User: The target is a polymerase nucleotidyl transferase domain-containing protein from Chloroflexota.

Target sequence: MPKRIPANIRKLMKELKEGLARIYGDKLKAVYLYGSYARGDYREGSDVDVMVLLKNYRDYWREYHRSSDYISDISLKYDVTVSYILIKEIQWKEEDKPVVRNIRREGLPA

Starting antibody Fv: VH: QVQLVQSGAEVKKPGASVKVSCKAFGYNFTSSYTHWVRQAPGQGLEWVGWIHGNSGIVNYAQKFQGRVTMTRDTSISTAYMELSRLRSDDTAVYYCARLKLTPRDKDIWGQGTMVTVSS VL: DIQMTQSPSSVSASVGDRVTIACRASESYSDSANWYQQRPGKAPQLLIYATSNLESGVPSRFSGSGSGTDFTLTINSLQPEDFATYYCQQGNMLNYTFGGGTKLEIK

The two are predicted to dock like this:
Amino acid sequence: MPKRIPANIRKLMKELKEGLARIYGDKLKAVYLYGSYARGDYREGSDVDVMVLLKNYRDYWREYHRSSDYISDISLKYDVTVSYILIKEIQWKEEDKPVVRNIRREGLPA
Amino acid sequence: QVQLVQSGAEVKKPGASVKVSCKAFGYNFTSSYTHWVRQAPGQGLEWVGWIHGNSGIVNYAQKFQGRVTMTRDTSISTAYMELSRLRSDDTAVYYCARLKLTPRDKDIWGQGTMVTVSS
Amino acid sequence: DIQMTQSPSSVSASVGDRVTIACRASESYSDSANWYQQRPGKAPQLLIYATSNLESGVPSRFSGSGSGTDFTLTINSLQPEDFATYYCQQGNMLNYTFGGGTKLEIK
Repeated sequence: MPKRIPANIRKLMKELKEGLARIYGDKLKAVYLYGSYARGDYREGSDVDVMVLLKNYRDYWREYHRSSDYISDISLKYDVTVSYILIKEIQWKEEDKPVVRNIRREGLPA
Repeated sequence: QVQLVQSGAEVKKPGASVKVSCKAFGYNFTSSYTHWVRQAPGQGLEWVGWIHGNSGIVNYAQKFQGRVTMTRDTSISTAYMELSRLRSDDTAVYYCARLKLTPRDKDIWGQGTMVTVSS
Repeated sequence: DIQMTQSPSSVSASVGDRVTIACRASESYSDSANWYQQRPGKAPQLLIYATSNLESGVPSRFSGSGSGTDFTLTINSLQPEDFATYYCQQGNMLNYTFGGGTKLEIK
């Protein structure tokens, strides 16, 4: 994670990846920081935007719920709002949608 | 009180554009996704896309790709949907919504904006 | 795009009846579906999320079930306020689709 990213956000992203790895195990393929922190135009109160890349899953609701309490806890610990989305590997590789293109362009691996 | 308040009804000619606004109250707009869903008279619900408040990142249904543009102004917690090259079959009520993502979230829907496209 | 087919497209029923509405996705964004109720002139309201969970304030006469591509909404002992249009819905942040709707009318 580049040094231009604030130290507390770099620490958050490292801890977040480790915690998500405990929750998802081998399903977890990557964690990306994107949005204003990745671009460098963040302000006080900006959300920490995270994309969680999973190998696969059958139920988006179930997988989102598996981590939602953890995300809430880590958000409170670092006094930030973490906003996240889950993307399957196949979607990441094959979808040509603005959200995917944007994360490919500006996203930083945790 | 949590709510979404939309701009008023619009009457447009074919080929024009329309821009509908959706102002959020009582929740964190920047951490949320604002969805747009339309409903032609007597028809079902059709998802148009979403915009993320903080990042401004958008995602559109394939049918609308190239004709829809979603933007937002975080200083006034407002999302916008602009639809160009209007046709008569774009006549619909356009809703904005924050759709539930976790068990703790609630769905919040705007009151809808009627857009009529007629010559 | 995934298509969601609801059946029946309309149903006529009396207060106190049991009604079952089916929803089938052409393929699945997810193994779960949501259900919405829409009263005339009103925005849709979430009724059931993740196949079988009642949204806060929804009466227990509503229930949902299913998995994969096949989902069911059941309304036990219909009340006058239940006469509305019902939509199933799936989404996974990249794609969202609603069913065509089922209009529930008073007999």

Reply: All structures and binding outcomes here are predicted from computer-built interfaces rather than measured.

User: Number each chain sequentially, with H: for heavy, L: for light and no prefix for the target. Is the H:V58I variant predicted to retain less affinity than the starting template?

Reply: No, predicted affinity is about the same, so the template stays. Either residue at this CDR-H2 position rests against P98 and forms a backbone-to-backbone hydrogen bond with V99. The extra carbon apparently adds little.

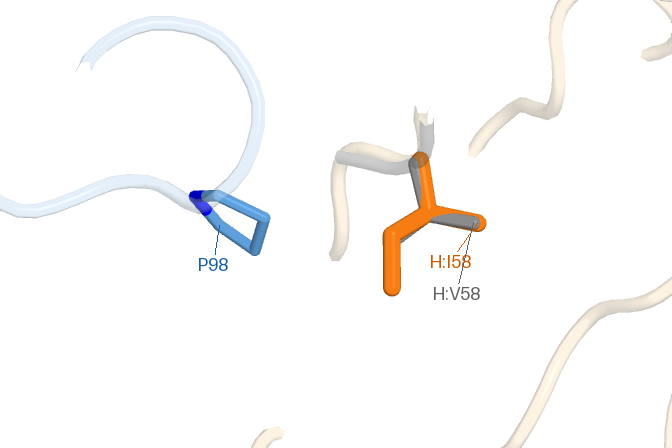
H:V58I beside P98, with the old side chain gray, the new one orange and target residues blue. The close-ups each come from a single predicted structure, whose polar contacts are dashed; the discussion ignores those that don't recur across predictions.

User: True or false: H:L101F is expected to bind less tightly than the template.

Reply: True, modelled binding is weaker, and leucine stays. In CDR-H3, leucine touches Y64, while phenylalanine also reaches Y60. However, the salt bridge from H:R104 to D69 disappears, perhaps because the bulkier ring shifts the loop.

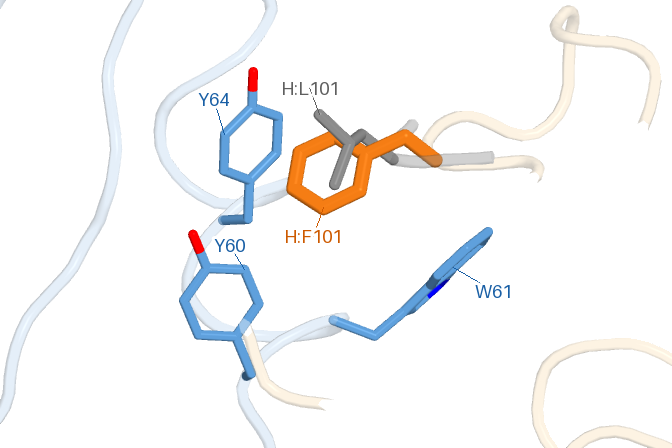
H:L101F with target residues Y60, W61 and Y64.

User: Judge L:N92D: does predicted binding drop?

Reply: No, it climbs sharply in the prediction, and this variant becomes the template. The CDR-L3 aspartate keeps asparagine's contact with Y60 and adds a hydrogen bond to Q91. A similarly sized carboxylate is a good acceptor for glutamine's amide, which may outweigh the hydrogen bonds lost at H:Y60 and L:S30.

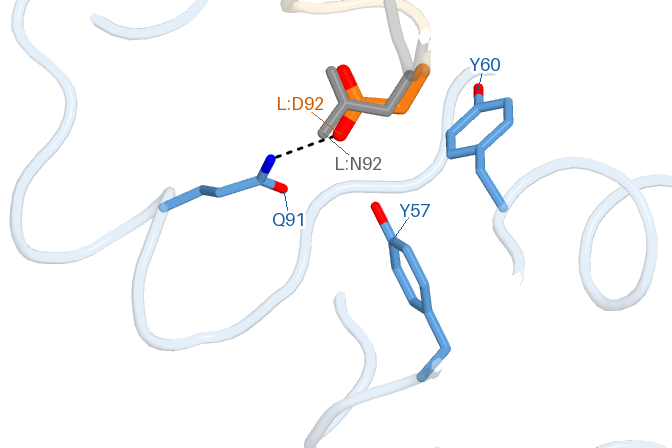
L:N92D with target residues Y57, Y60 and Q91.

User: Does combining H:S31Y, H:L101F and L:L94M help or hurt?

Reply: It hurts predicted binding, so none is kept. In CDR-H1, H:Y31 trades serine's hydrogen bond to D47 for one to T81. H:F101 loses a backbone hydrogen bond to the target's H65, while L:M94 in CDR-L3 gains contact with I87 and V99. Phenylalanine is a suspect given its earlier result, but this step cannot separate the three.

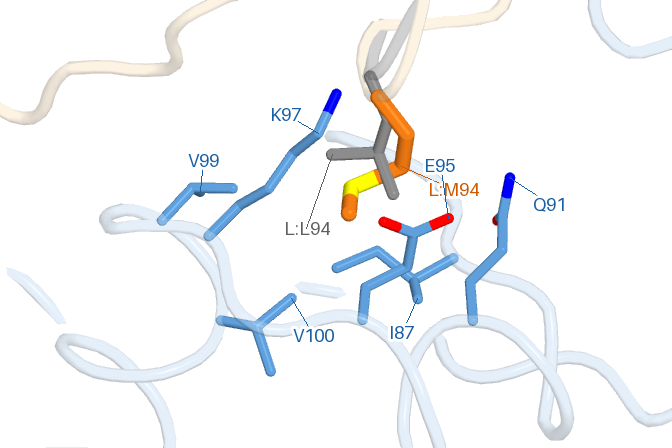
L:L94M among target residues I87, Q91, E95, K97, V99 and V100.

User: Does H:N54H retain less modelled affinity than the template?

Reply: No, modelled affinity is similar, and the template is unchanged. Histidine in CDR-H2 gives up a hydrogen bond to D49 for bonds to S36, S46 and the D47 backbone. The exchange of polar partners seems roughly even.

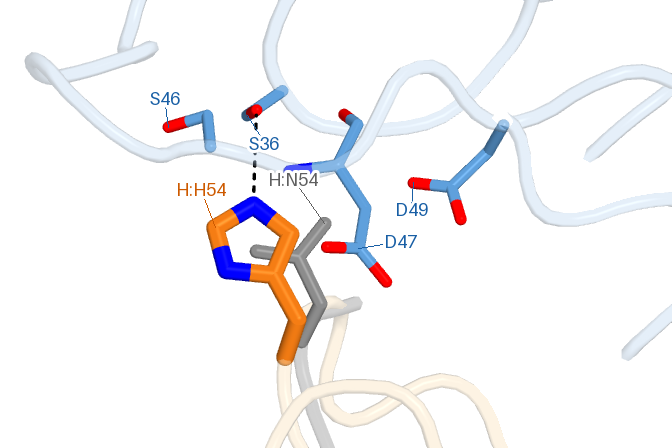
H:N54H near target residues S36, S46, D47 and D49.

User: True or false: L:D31E, L:S32P and L:L94I together loosen predicted binding.

Reply: True, the variant is predicted to bind less tightly and is set aside. In CDR-L1, L:D31 holds R58 through a salt bridge and a backbone hydrogen bond. The longer glutamate loses both and approaches the negatively charged D59, while proline removes the hydrogen bond from L:S32 to D59. L:I94 touches I87 instead of V100. Disrupted polar pairing is a plausible cause, though no replacement is isolated.

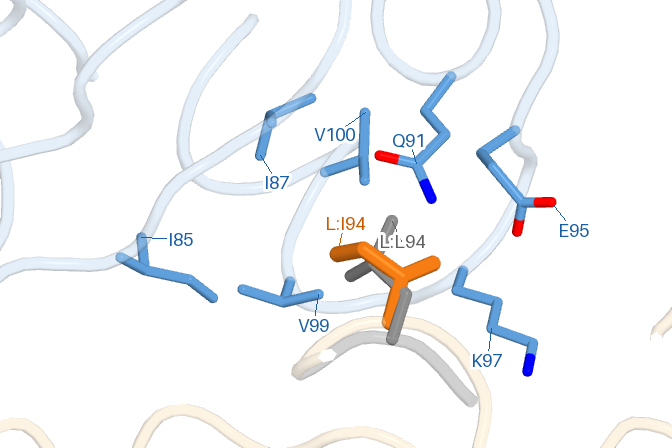
L:L94I with target residues including I87, Q91, E95 and V100.

User: Judge L:G91D: does computed binding fall?

Reply: No, computed binding holds steady, and glycine stays. This CDR-L3 glycine already hydrogen-bonds to W61 through its backbone. Aspartate both bonds to and presses against W61, but losses elsewhere, including the contact between L:L94 and V100, may cancel the gains.

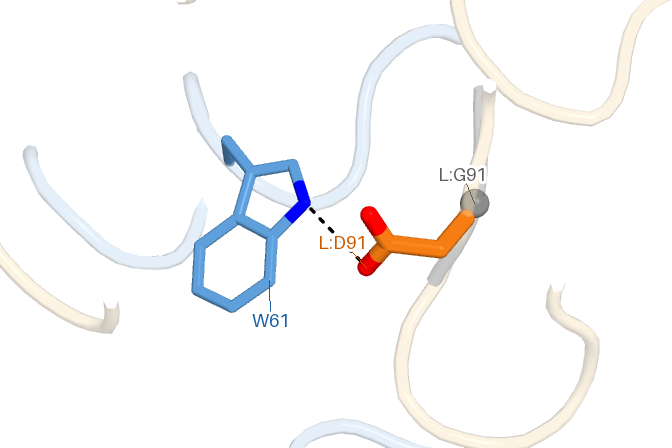
L:G91D beside the target's W61.

User: Do H:Y33T, L:Y29F and L:L94S together help or hurt?

Reply: They hurt predicted binding badly and are discarded. In the template, H:Y33 lies against I85, L:Y29 grazes R58, and L:L94 nestles against Q91, E95 and V100. The variant cannot be placed reliably, so its contacts are unknown. Shrinking two packing side chains into small polar ones may remove needed surface.

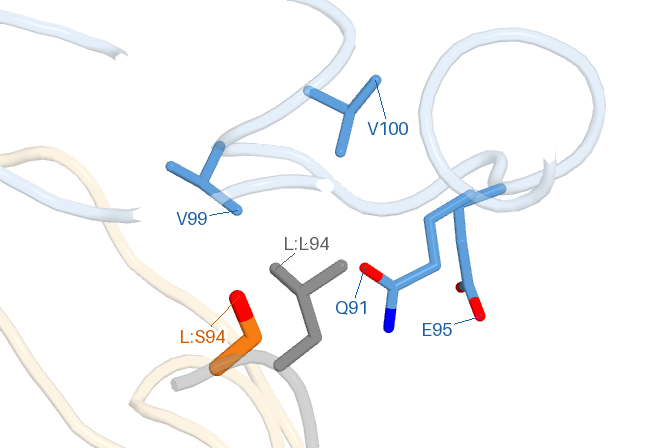
L:L94S overlaid on the template's pose, with target residues Q91, E95, V99 and V100.

User: Is H:H52K expected to retain less affinity than the template?

Reply: No, it is expected to hold more, and it becomes the template. Lysine preserves this CDR-H2 position's hydrogen bond to S83 and adds salt bridges to D47 and D49. Its long reach and positive charge probably suit that acidic pair better than a mostly neutral histidine does.

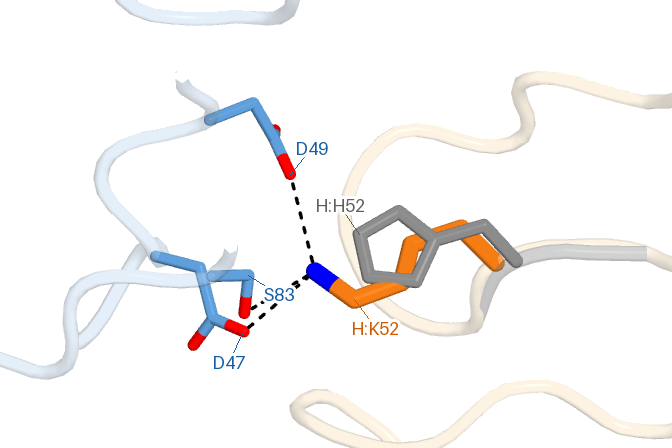
H:H52K with target residues D47, D49 and S83.

User: True or false: L:S32R binds less tightly in the prediction.

Reply: True, predicted binding weakens, so serine remains. Arginine turns serine's hydrogen bond to D59 into a salt bridge, but also brings its positive charge near R62. Repulsion or crowding may cost more than the bridge provides.

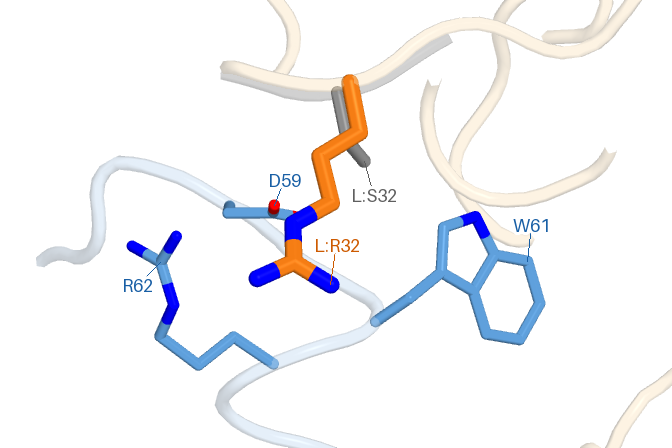
L:S32R near target residues D59, W61 and R62.

User: Judge H:T30R: does modelled binding drop?

Reply: No, modelled binding is about level, and the replacement is not adopted. Threonine in CDR-H1 only brushes D47, and arginine merely skims S46 and D47. Placing a positive charge near the acidic patch seems insufficient without a salt bridge.

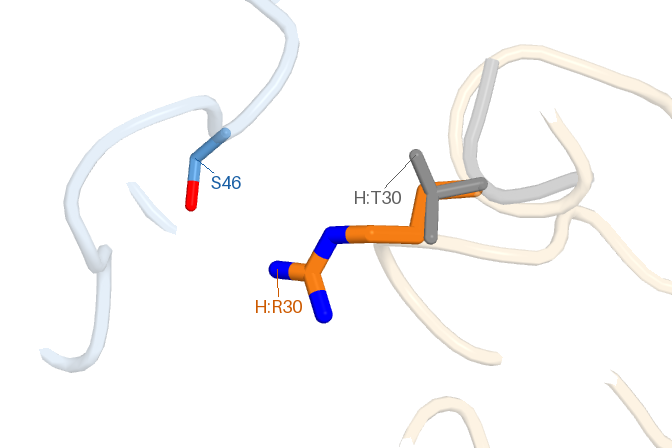
H:T30R beside the target's S46.

User: Does the combination of H:Y33F, H:N54S and H:I57V help or hurt?

Reply: It helps predicted binding, and all three enter the template. H:F33 settles against I85, which tyrosine only grazes in the preceding template. H:S54 keeps the D47 contact, and H:V57 adds N102 to its neighbours Y34 and V99. Nearby, H:N59 gains a hydrogen bond to the V99 backbone. Slightly smaller side chains may let the loops seat better, but the credit belongs to the set.

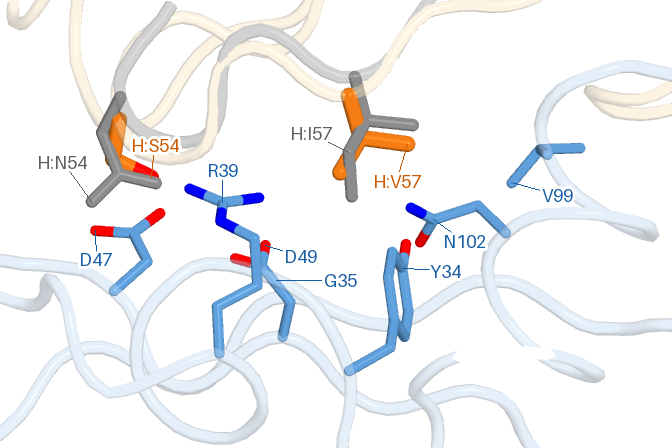
H:I57V and H:N54S with target residues including Y34, D47, V99 and N102.

User: Does H:N59V retain less predicted affinity than this template?

Reply: Yes, far less is predicted, so asparagine stays. Valine in CDR-H2 still touches V99, but its side chain cannot hydrogen-bond to that residue's backbone. The H:V58 backbone bond and H:W50 contact with V99 also vanish, suggesting that asparagine helps align this whole stretch.

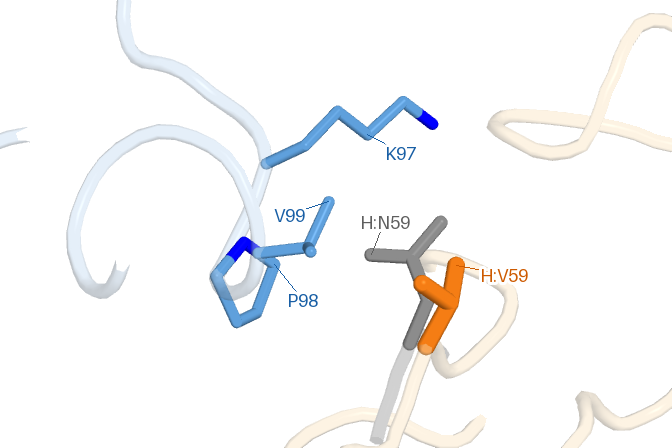
H:N59V alongside target residues K97, P98 and V99.

User: True or false: a variant with H:S31T, L:S32R and L:D92P is modelled to bind less tightly.

Reply: True, modelled binding is much weaker, and the template stands. The original residues hydrogen-bond to D47, D59 and Q91, respectively. No dependable arrangement emerges for the variant, so new contacts cannot explain the result. Proline cannot reproduce aspartate's side-chain bond, and L:S32R is unfavorable alone, but each replacement's share is unknown.

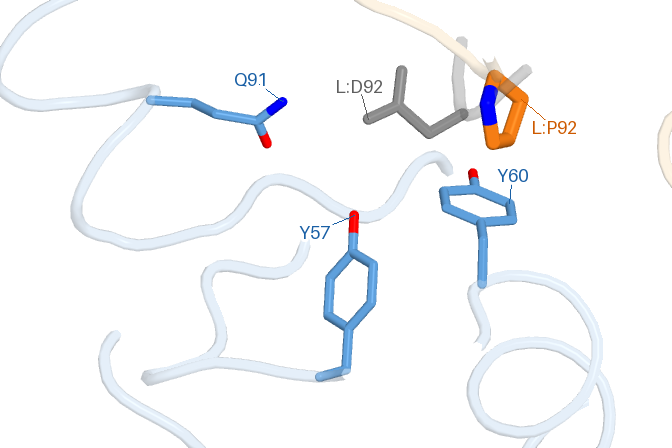
L:D92P with target residues Y57, Y60 and Q91.

User: Judge H:T30Y, H:F33M and H:S55K together: does expected binding drop?

Reply: Yes, it is expected to drop steeply, and none is carried forward. H:Y30 gains a hydrogen bond to S46, and H:K55 forms a salt bridge with D41. Yet serine's G35 contact and backbone bond to R39 are gone, H:M33 has no stable partner in place of I85, and H:N59 loses its bond to V99. The new polar contacts apparently cannot make up for the disturbed fit.

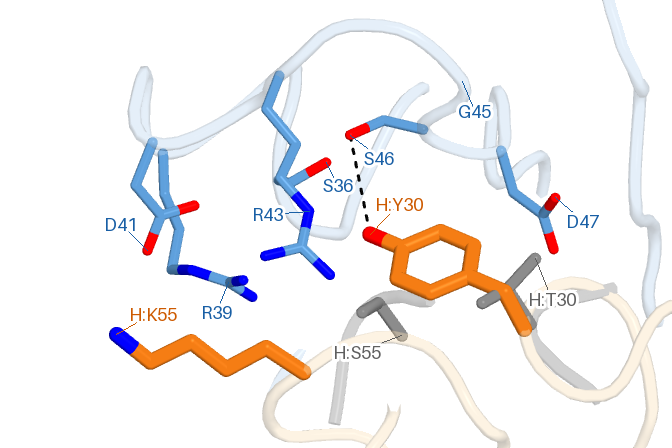
H:S55K and H:T30Y with target residues including R39, D41, S46 and D47.

User: Do H:S31L, H:V58A and L:D31Y together help or hurt?

Reply: They hurt computed binding, leaving the template as it is. H:L31 touches D47 and T81 but lacks serine's hydrogen bond to D47. H:A58 preserves the backbone bond to V99, and L:Y31 still engages R58 but leaves D59. H:N59 again loses its bond to V99. The lost polar contacts may matter, though no single replacement can be blamed.

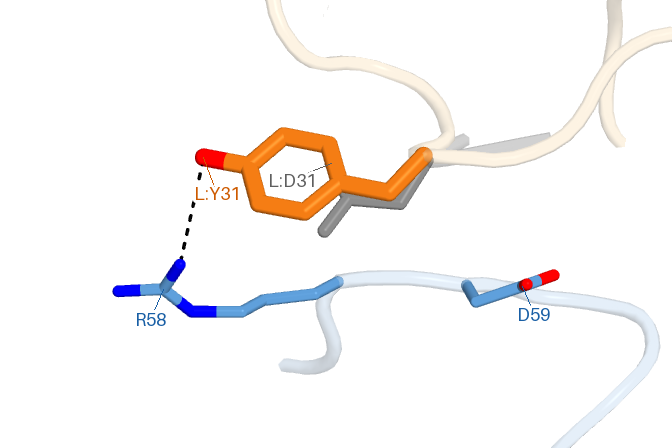
L:D31Y beside target residues R58 and D59.

User: Which design comes out best overall?

Reply: The template carrying L:N92D, H:H52K, H:Y33F, H:N54S and H:I57V. It is predicted to bind far better than the start, with a confidently modelled interface.

Final sequence: VH: QVQLVQSGAEVKKPGASVKVSCKAFGYNFTSSFTHWVRQAPGQGLEWVGWIKGSSGVVNYAQKFQGRVTMTRDTSISTAYMELSRLRSDDTAVYYCARLKLTPRDKDIWGQGTMVTVSS VL: DIQMTQSPSSVSASVGDRVTIACRASESYSDSANWYQQRPGKAPQLLIYATSNLESGVPSRFSGSGSGTDFTLTINSLQPEDFATYYCQQGDMLNYTFGGGTKLEIK

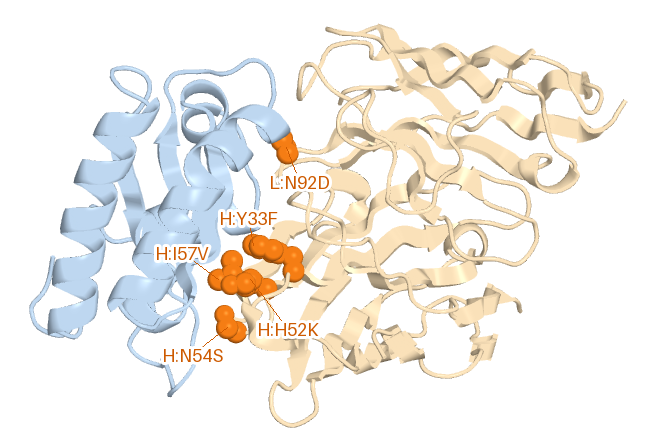
The whole final complex, with the target pale blue, the binder pale orange and side chains that differ from the start as orange spheres.

User: What does this target want from a binder?

Reply: The predictions favor precisely placed polar side chains. Single replacements support aspartate at L:92 facing Q91, lysine at H:52 bridging D47 and D49, and asparagine at H:59 bonding to the V99 backbone.

Around these, they favor moderately sized packing residues: leucine at H:101 against Y64 and, as a set, phenylalanine at H:33 on I85, serine at H:54 by D47 and valine at H:57 by Y34 and V99. Keeping H:S31, L:D31 and L:L94 also looks prudent, although that evidence comes only from combined replacements.

The predictions argue against phenylalanine at H:101, arginine at L:32 near R62, and losing the hydrogen-bonding side chain at H:59. An added contact or salt bridge is not expected to help reliably when it disturbs the pairings already in place.